# Editing a minibinder against a HigA2-like helix-turn-helix protein

A phenylalanine, presenting its aromatic ring from a helix, was the most distinctive residue of the site on the target, a HigA2-like helix-turn-helix domain-containing protein. The binder was an 87-residue minibinder. All structures and binding changes described here were computed, not measured.

Target sequence: MKKKIEYTESCGNVFADLGVDAPDEMLAKSRLALEVLKIIKNRKLTQAQAAKILDTDQSQISILKTGDCLQRFTFDRLLSWLTKLDRDVTLTVRHKPRNHESGLLEVSV

Starting binder sequence: MSYYKITIDAGNKSREELEKFAQELAKEFKKEFPGPGPLEVKIEDKGIPSIQVPSNIILFQELRKFLIKNFLFKLLENGFTVRIRKV

Backbone model:
Amino acid sequence: MKKKIEYTESCGNVFADLGVDAPDEMLAKSRLALEVLKIIKNRKLTQAQAAKILDTDQSQISILKTGDCLQRFTFDRLLSWLTKLDRDVTLTVRHKPRNHESGLLEVSV
Amino acid sequence: MSYYKITIDAGNKSREELEKFAQELAKEFKKEFPGPGPLEVKIEDKGIPSIQVPSNIILFQELRKFLIKNFLFKLLENGFTVRIRKV
């Protein structure tokens, strides 16, 4: 099974598939974290260089790479890190469609 | 004996890429949870790889944490779906 509109984020949420609590929040955090890590990799920054740009220490970069530690990072911190890496971040809030039981938290990068 | 069966699917990825990822997962599992014998990667119907892990050597929550700790970002980048069932 399949298929798959399933390539949308709501169909491919690894946290929901594995029964993790608050899977939409965890997926949203993981996508922000992945973007931070991609920028560091694409710019070929060492952990020391990245830590300096992000105004943090190298251990926080190592912890970010460990997927099961994402609960330690707030959205505020991840969004701040993206802006320090020269990304514009735009947040959009819309009315929930009538067919959703509750509001959806989603990150698209 | 009961097992946790881990299946990996990613629709548009080649069978070779799925098998390579499954082999990486099995290898990393053995590093973190040493035990007798290798973990075999089996190919299920439709070319979907699976790994069976004896349920007496790991709790479900530990297996889930292992997957997220070590493979979260590879799962996200590649669009892989991973499921665990007890068999």

That phenylalanine, target F15, lay against I68 and L72 on the binder's second helix. Along the same helix, R64 hydrogen-bonded to the backbone of target L18 and G19, K69 made a backbone hydrogen bond with target G67, and F73 sat among target S30, A33, L34, L37 and K65. On the binder's fourth strand, I84 met target L18. Below, residues belong to the binder unless marked as the target's.

## 1. N12I, K69R and T81N

Together, N12I, K69R and T81N left predicted affinity about the same. On helix 2, R69 gained a salt bridge with target D68 but lost the backbone bond to target G67. N81 on strand 4 hydrogen-bonded to target S10, while loop position 12 still had no lasting contact. Gains and losses may have cancelled, and the starting design was retained.

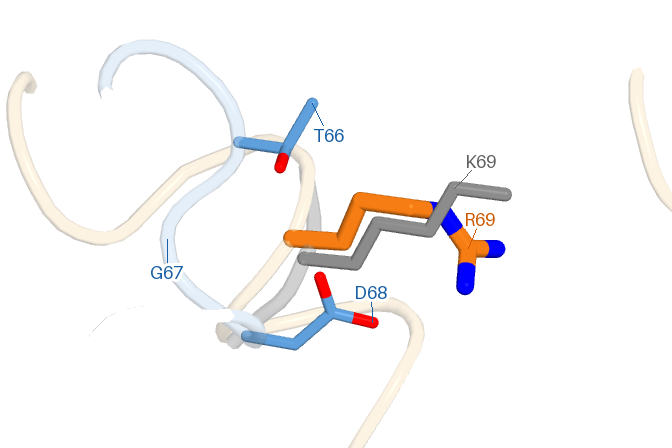
K69R beside target T66, G67 and D68, with the old side chain in gray, the new one in orange and target residues in blue. In every panel, a dashed line is a polar contact in that particular model; some don't hold up in repeat predictions, and the text doesn't count them.

## 2. R64N and L72F

R64N with L72F was predicted to weaken binding greatly. The binder could not be placed reliably, so the new contacts were unknown. Asparagine may have been too short to reach the backbone of target L18 and G19, or the larger ring at 72 may have crowded target F15. Both helix edits were dropped.

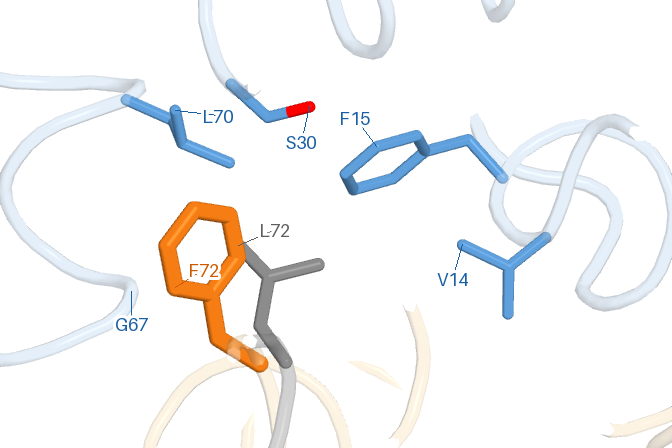
L72F near target V14, F15, S30, G67 and L70.

## 3. R83K

R83K was predicted to strengthen binding, and this variant became the best design so far. Neither arginine nor lysine at this strand 4 position held a steady contact with the target, and elsewhere E77 lost touch with target K38. The edit preserved the positive charge, and the contacts did not explain the gain.

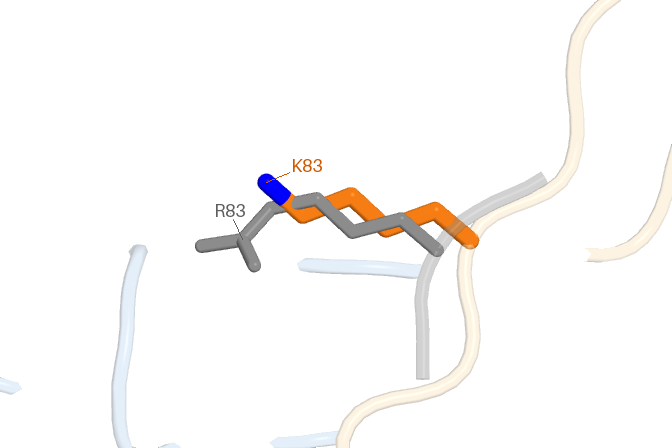
R83K, with no target residue near enough to be drawn.

## 4. K69R

With K69R alone, predicted affinity was lower than for the best design so far. As in variant 1, arginine formed a salt bridge with target D68 while the backbone bond to target G67 disappeared. In this setting, the charge pair apparently did not make up for the lost main-chain fit. The edit was not kept.

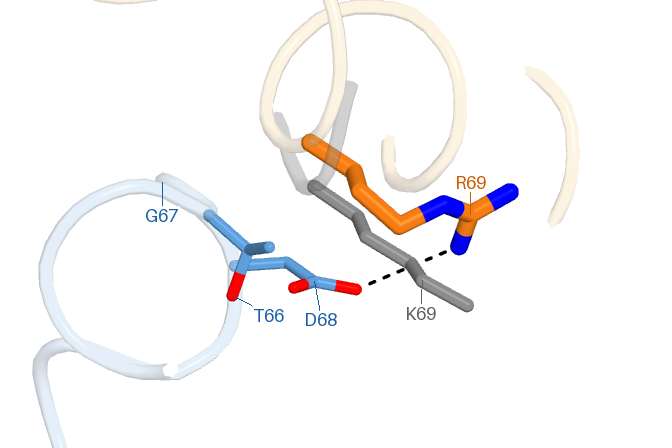
K69R alongside target T66, G67 and D68.

## 5. K69R and L72I

When K69R was paired with L72I, the modelled interface improved, and both edits were carried forward. L72 had touched target F15, S30, G67 and L70, whereas I72 rested on F15 alone. R69 now held both the salt bridge to target D68 and the backbone bond to target G67.

Only L72I separated this variant from the previous one. Isoleucine branches closer to the backbone than leucine, and that shape may have let the helix settle so that R69 could make both interactions.

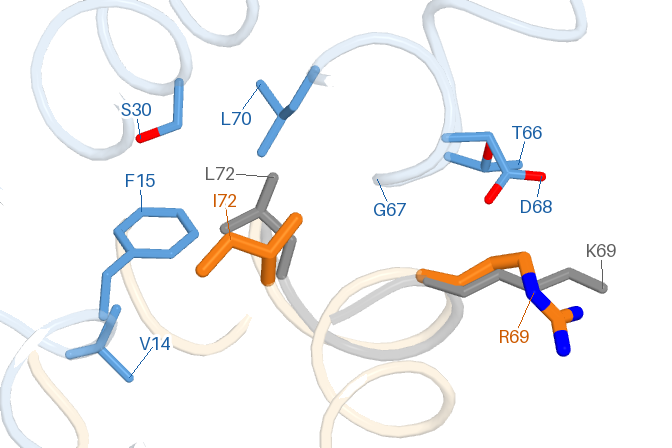
L72I and K69R facing target residues including F15, S30, G67, D68 and L70.

## 6. D9M, N12E and E77M

The combination of D9M, N12E and E77M was predicted to be advantageous and became the best design so far. Previously unengaged positions reached the target's N-terminal loop: M9 on strand 1 lay against target Y7 and E9, and loop residue E12 met target K4. On helix 2, position 77 exchanged target K38 for target L34, a suitable partner for nonpolar methionine.

Strand 4 also gained contacts, with T81 touching target V14 and hydrogen-bonding to target D17, and V82 meeting target L18. No single edit could be given the credit.

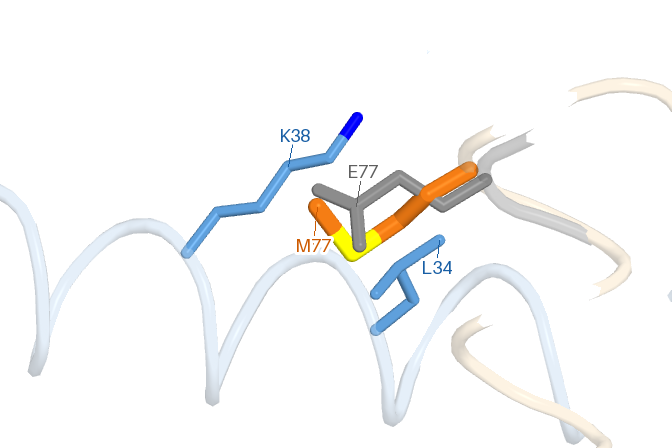
E77M next to target L34 and K38.

## 7. Y4F

Y4F was predicted to be tolerated, with no clear gain, and was not adopted. Neither ring engaged the target from this strand 1 position, so the hydroxyl appeared dispensable. The contact between E12 and target K4 vanished at no evident cost.

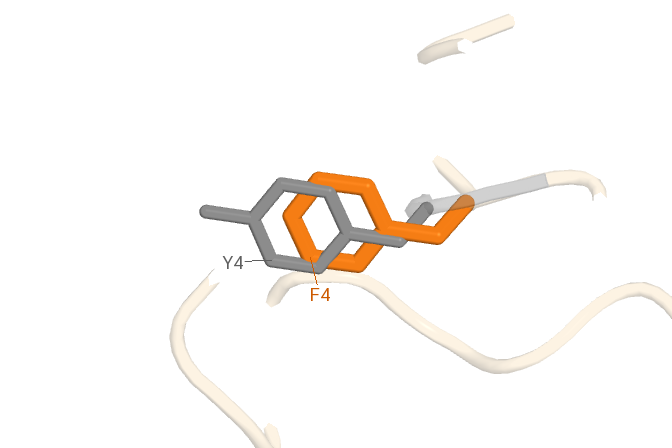
Y4F, with no target residue within drawing distance.

## 8. R69G and F73N

R69G and F73N were predicted to be severely damaging, and no dependable complex emerged. F73 had filled a largely nonpolar pocket around target A33, L34 and L37, which a small polar asparagine would suit poorly. Glycine could also have loosened the helix where it bonded to target G67. Either edit might have been responsible, and neither was kept.

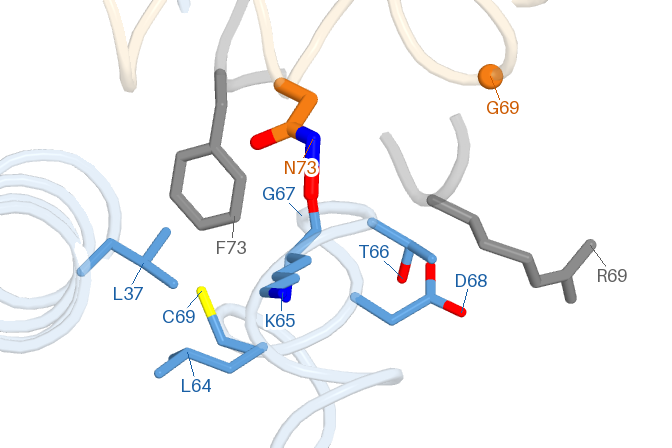
F73N and R69G by target L37 and the stretch from L64 to C69.

## 9. R69K and V82A

Predicted affinity was essentially unchanged by R69K with V82A, so the best design so far stood. Lysine preserved the backbone bond to target G67 and the contact with target D68, suggesting that arginine itself was not required. On strand 4, the smaller A82 only grazed target V14, D17 and L18, while I72 picked up target V14.

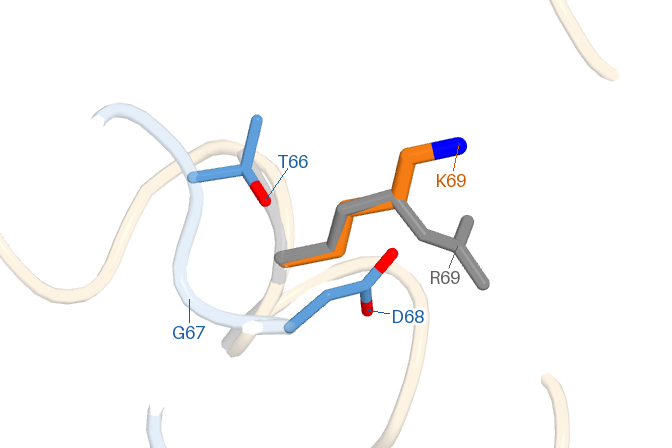
R69K opposite target T66, G67 and D68.

## 10. K5A, L75I and R85Q

K5A, L75I and R85Q made little difference to predicted binding and were left behind. The binder shifted, with A5 on strand 1 meeting target I5, Q85 on strand 4 bonding to the backbone of target E6, and I75 on helix 2 resting against target V14. Losses may have offset these gains, including the contacts of I68 with target L18 and T81 with target V14.

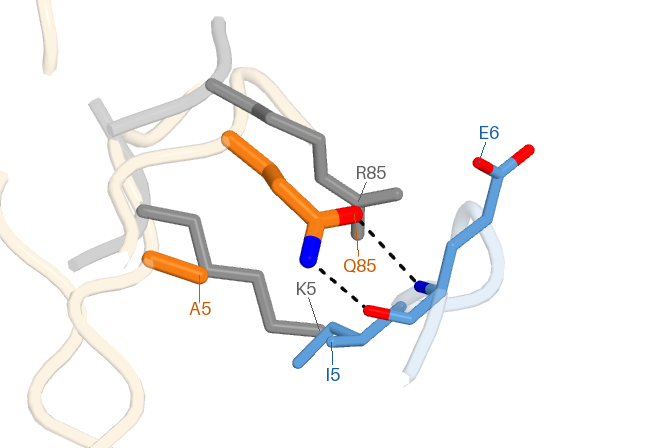
R85Q and K5A near target I5 and E6.

## 11. R64Q, I68V and F80Y

The modelled interface neither improved nor deteriorated appreciably with R64Q, I68V and F80Y, and none was adopted. Q64 kept the hydrogen bonds to the backbone of target L18 and G19, so a neutral donor seemed adequate. The shorter V68 retained target F15 and G67 but gave up target L18, which binder L67 now touched. Y80 on strand 4 only brushed target V14.

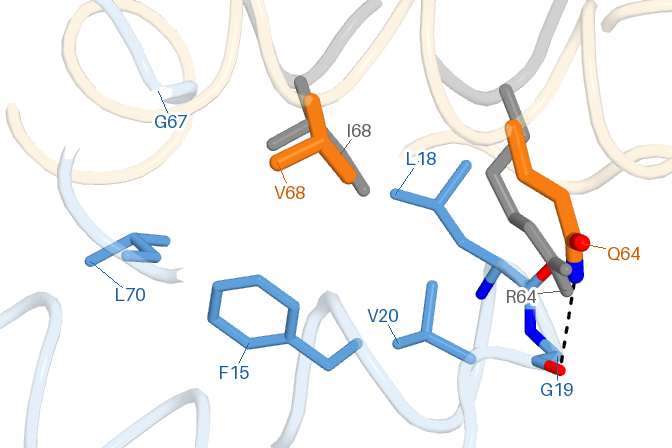
I68V and R64Q with target F15, L18, G19, V20, G67 and L70.

## 12. F60H, R69Q and I84L

Predicted affinity was much lower with F60H, R69Q and I84L, and the variant was discarded. The binder moved on the target. Q69 hydrogen-bonded to target Q71 in place of the contacts with target G67 and D68, L84 lay against target D17 instead of L18, and H60 on helix 2 lost a faint contact with target L18. Disturbing several footholds at once plausibly caused the decline.

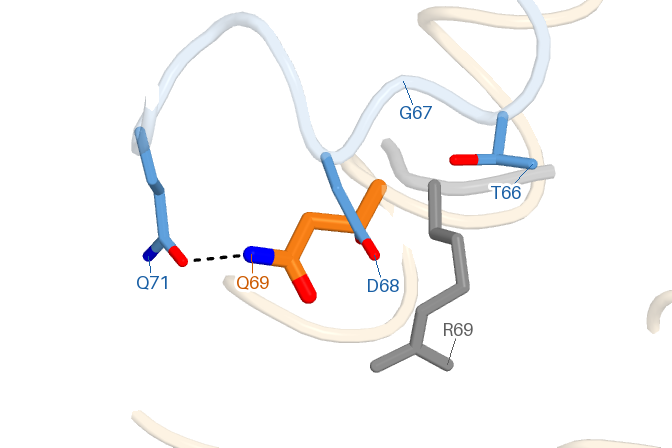
R69Q beside target T66, G67, D68 and Q71.

## 13. A10Y, F73S and T81Y

A10Y, F73S and T81Y were predicted to weaken binding sharply, leaving no trustworthy binding geometry. Serine probably left the F73 pocket mostly empty. The tyrosines also added bulk to strands 1 and 4, one replacing the threonine that had bonded to target D17, so the cause remained uncertain. All were rejected.

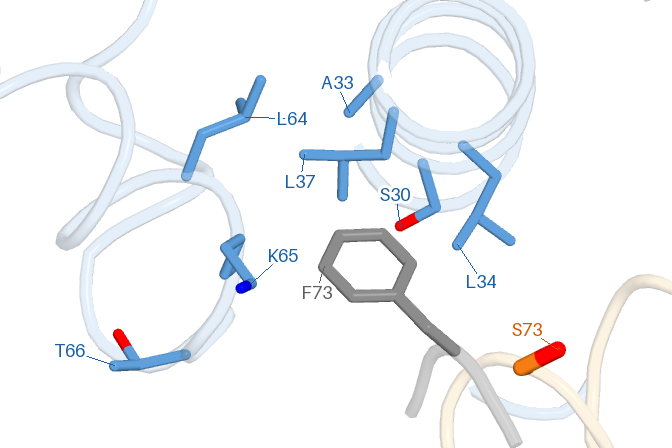
F73S amid target S30, A33, L34, L37, L64, K65 and T66.

## 14. F73Y, L75M and K83R

The modelled interface deteriorated with F73Y, L75M and K83R, which were not kept. Y73 stayed in the pocket and hydrogen-bonded to the backbone of target L64, but R69 lost its bond to target G67, perhaps because the added hydroxyl nudged the helix. M75 touched target V14.

K83, which in the best design so far bonded to the backbone of target E9, gave way to an arginine salt-bridged to target D17. As in variant 4, a new charge pair accompanied lost backbone bonding and lower predicted affinity.

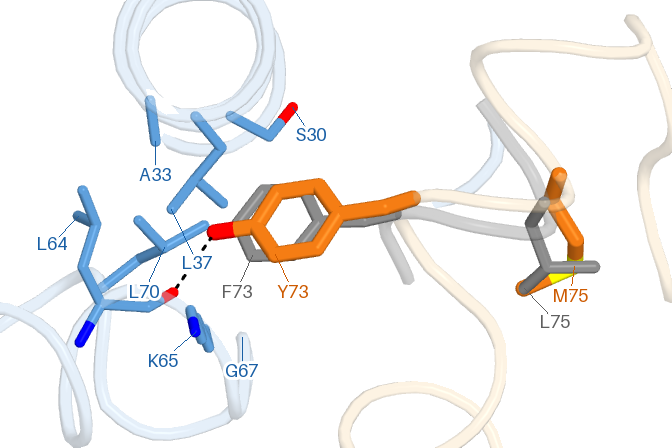
F73Y and L75M with target residues including A33, L37, L64, K65 and G67.

## 15. K65R

The binder edit K65R was predicted to be neutral and was not carried forward. Lysine at this helix 2 position had no persistent partner, and arginine only skimmed target Q71. Exchanging positive side chains at the rim of the interface seemed to matter little.

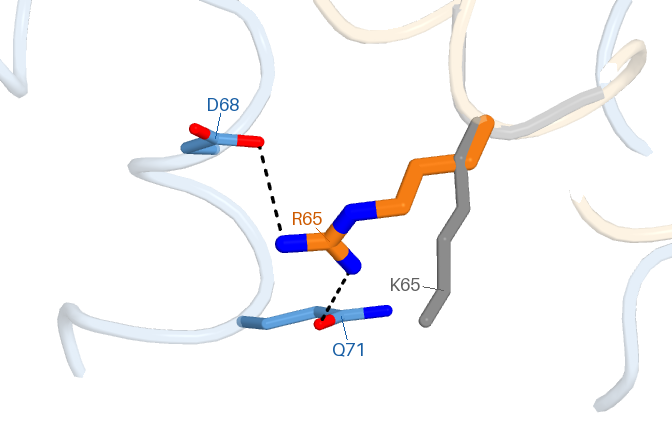
Binder K65R near target D68 and Q71.

## 16. M9Y, L75E and G79Y

M9Y, L75E and G79Y were predicted to be highly damaging and were set aside. The binder's placement was too uncertain to assign contacts. Glutamate may have put a charge beside nonpolar target V14, while tyrosine at 9 or in place of loop G79 may have crowded target Y7. These possibilities could not be separated.

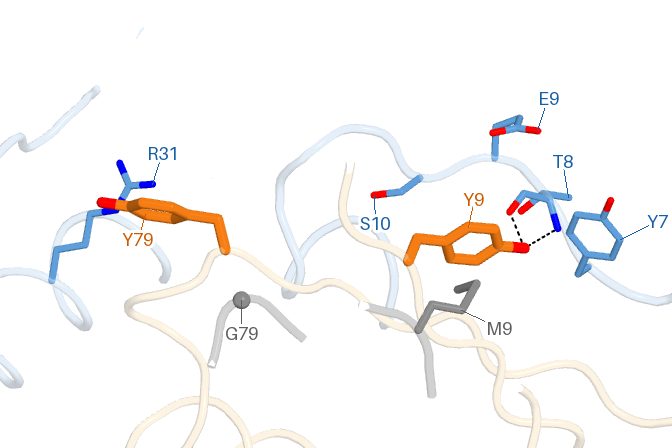
M9Y and G79Y by target Y7, T8, E9, S10 and R31.

## 17. K13P and F73E

With K13P and F73E, predicted affinity was far lower, and neither edit was retained. No reliable bound arrangement was found. Burying a carboxylate among target A33, L34 and L37 would be costly, making F73E the likelier cause, although proline could have distorted the binder loop near target I5.

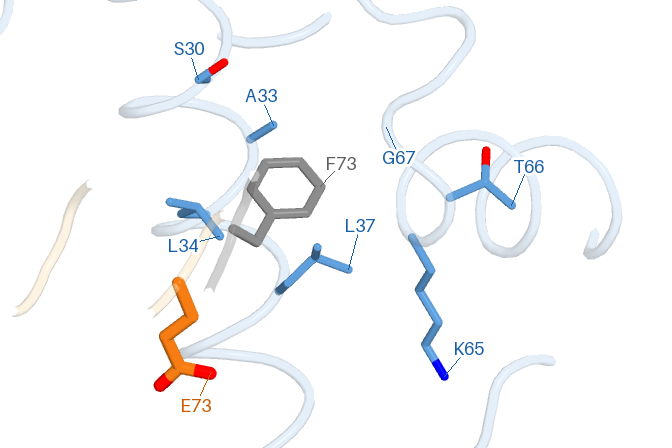
F73E surrounded by target S30, A33, L34, L37, K65, T66 and G67.

## 18. R64D and F80Y

The modelled interface deteriorated greatly with R64D and F80Y, and both were dropped. D64 lost the hydrogen bonds to target L18 and G19 and the contact with target V20, keeping only a glancing touch on target L18. Y80 had no steady contact and had been tolerated in variant 11, which pointed to R64D. Aspartate is short and cannot donate hydrogen bonds to backbone carbonyls as arginine and glutamine can.

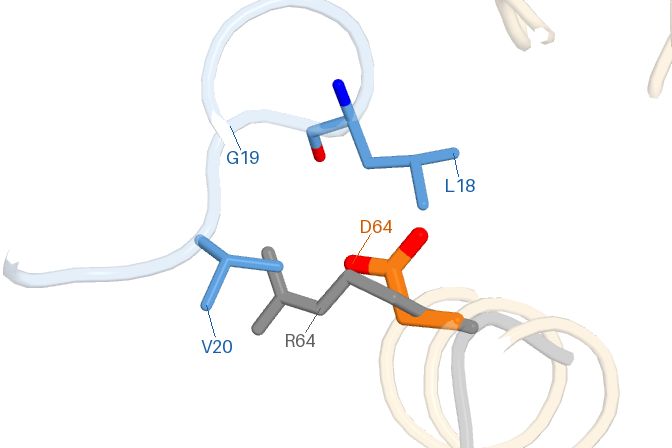
R64D next to target L18, G19 and V20.

## The resulting design

The best design overall came from variant 6 and carried D9M, N12E, K69R, L72I, E77M and R83K. Its predicted binding was far better than that of the starting design, and its interface was modelled with confidence.

Final binder sequence: MSYYKITIMAGEKSREELEKFAQELAKEFKKEFPGPGPLEVKIEDKGIPSIQVPSNIILFQELRKFLIRNFIFKLLMNGFTVKIRKV

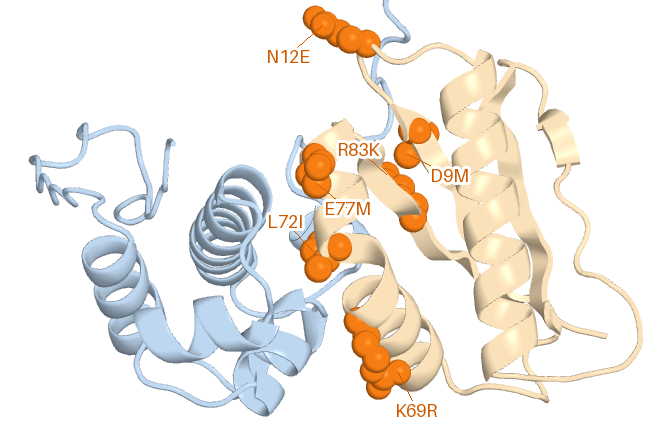
The whole final complex, with the target in pale blue, the binder in pale orange and side chains that differ from the start as orange spheres.

## What this target wants from a binder

The predictions favored a helix with a nonpolar face and backbone hydrogen bonds alongside it. Phenylalanine at 73 suited the pocket around target A33, L34 and L37. Every variant that replaced it fared worse, the tyrosine variant least so, although each also carried other edits. Branched aliphatic residues at 68 and 72 covered target F15, with isoleucine preferred at 72 alongside R69, while L76 and M77 covered target L34.

Position 64 appeared to need a long hydrogen-bond donor, arginine or glutamine, for the backbone of target L18 and G19. Position 69 accepted lysine or arginine and did best with its backbone bond to target G67 intact. Beside the helix, the favored design had M9 against target Y7, T81 bonded to target D17, K83 bonded to the backbone of target E9, and nonpolar V82 and I84 on target L18. The contact between E12 and target K4 seemed dispensable.

The predictions argued against small polar or charged residues at 73, short or acidic ones at 64, and salt bridges gained at the expense of backbone hydrogen bonds. Glycine or glutamine at 69, glutamate at 75 and tyrosine at 9, 10, 79 or 81 were also suspect, though seen only in combination with other edits.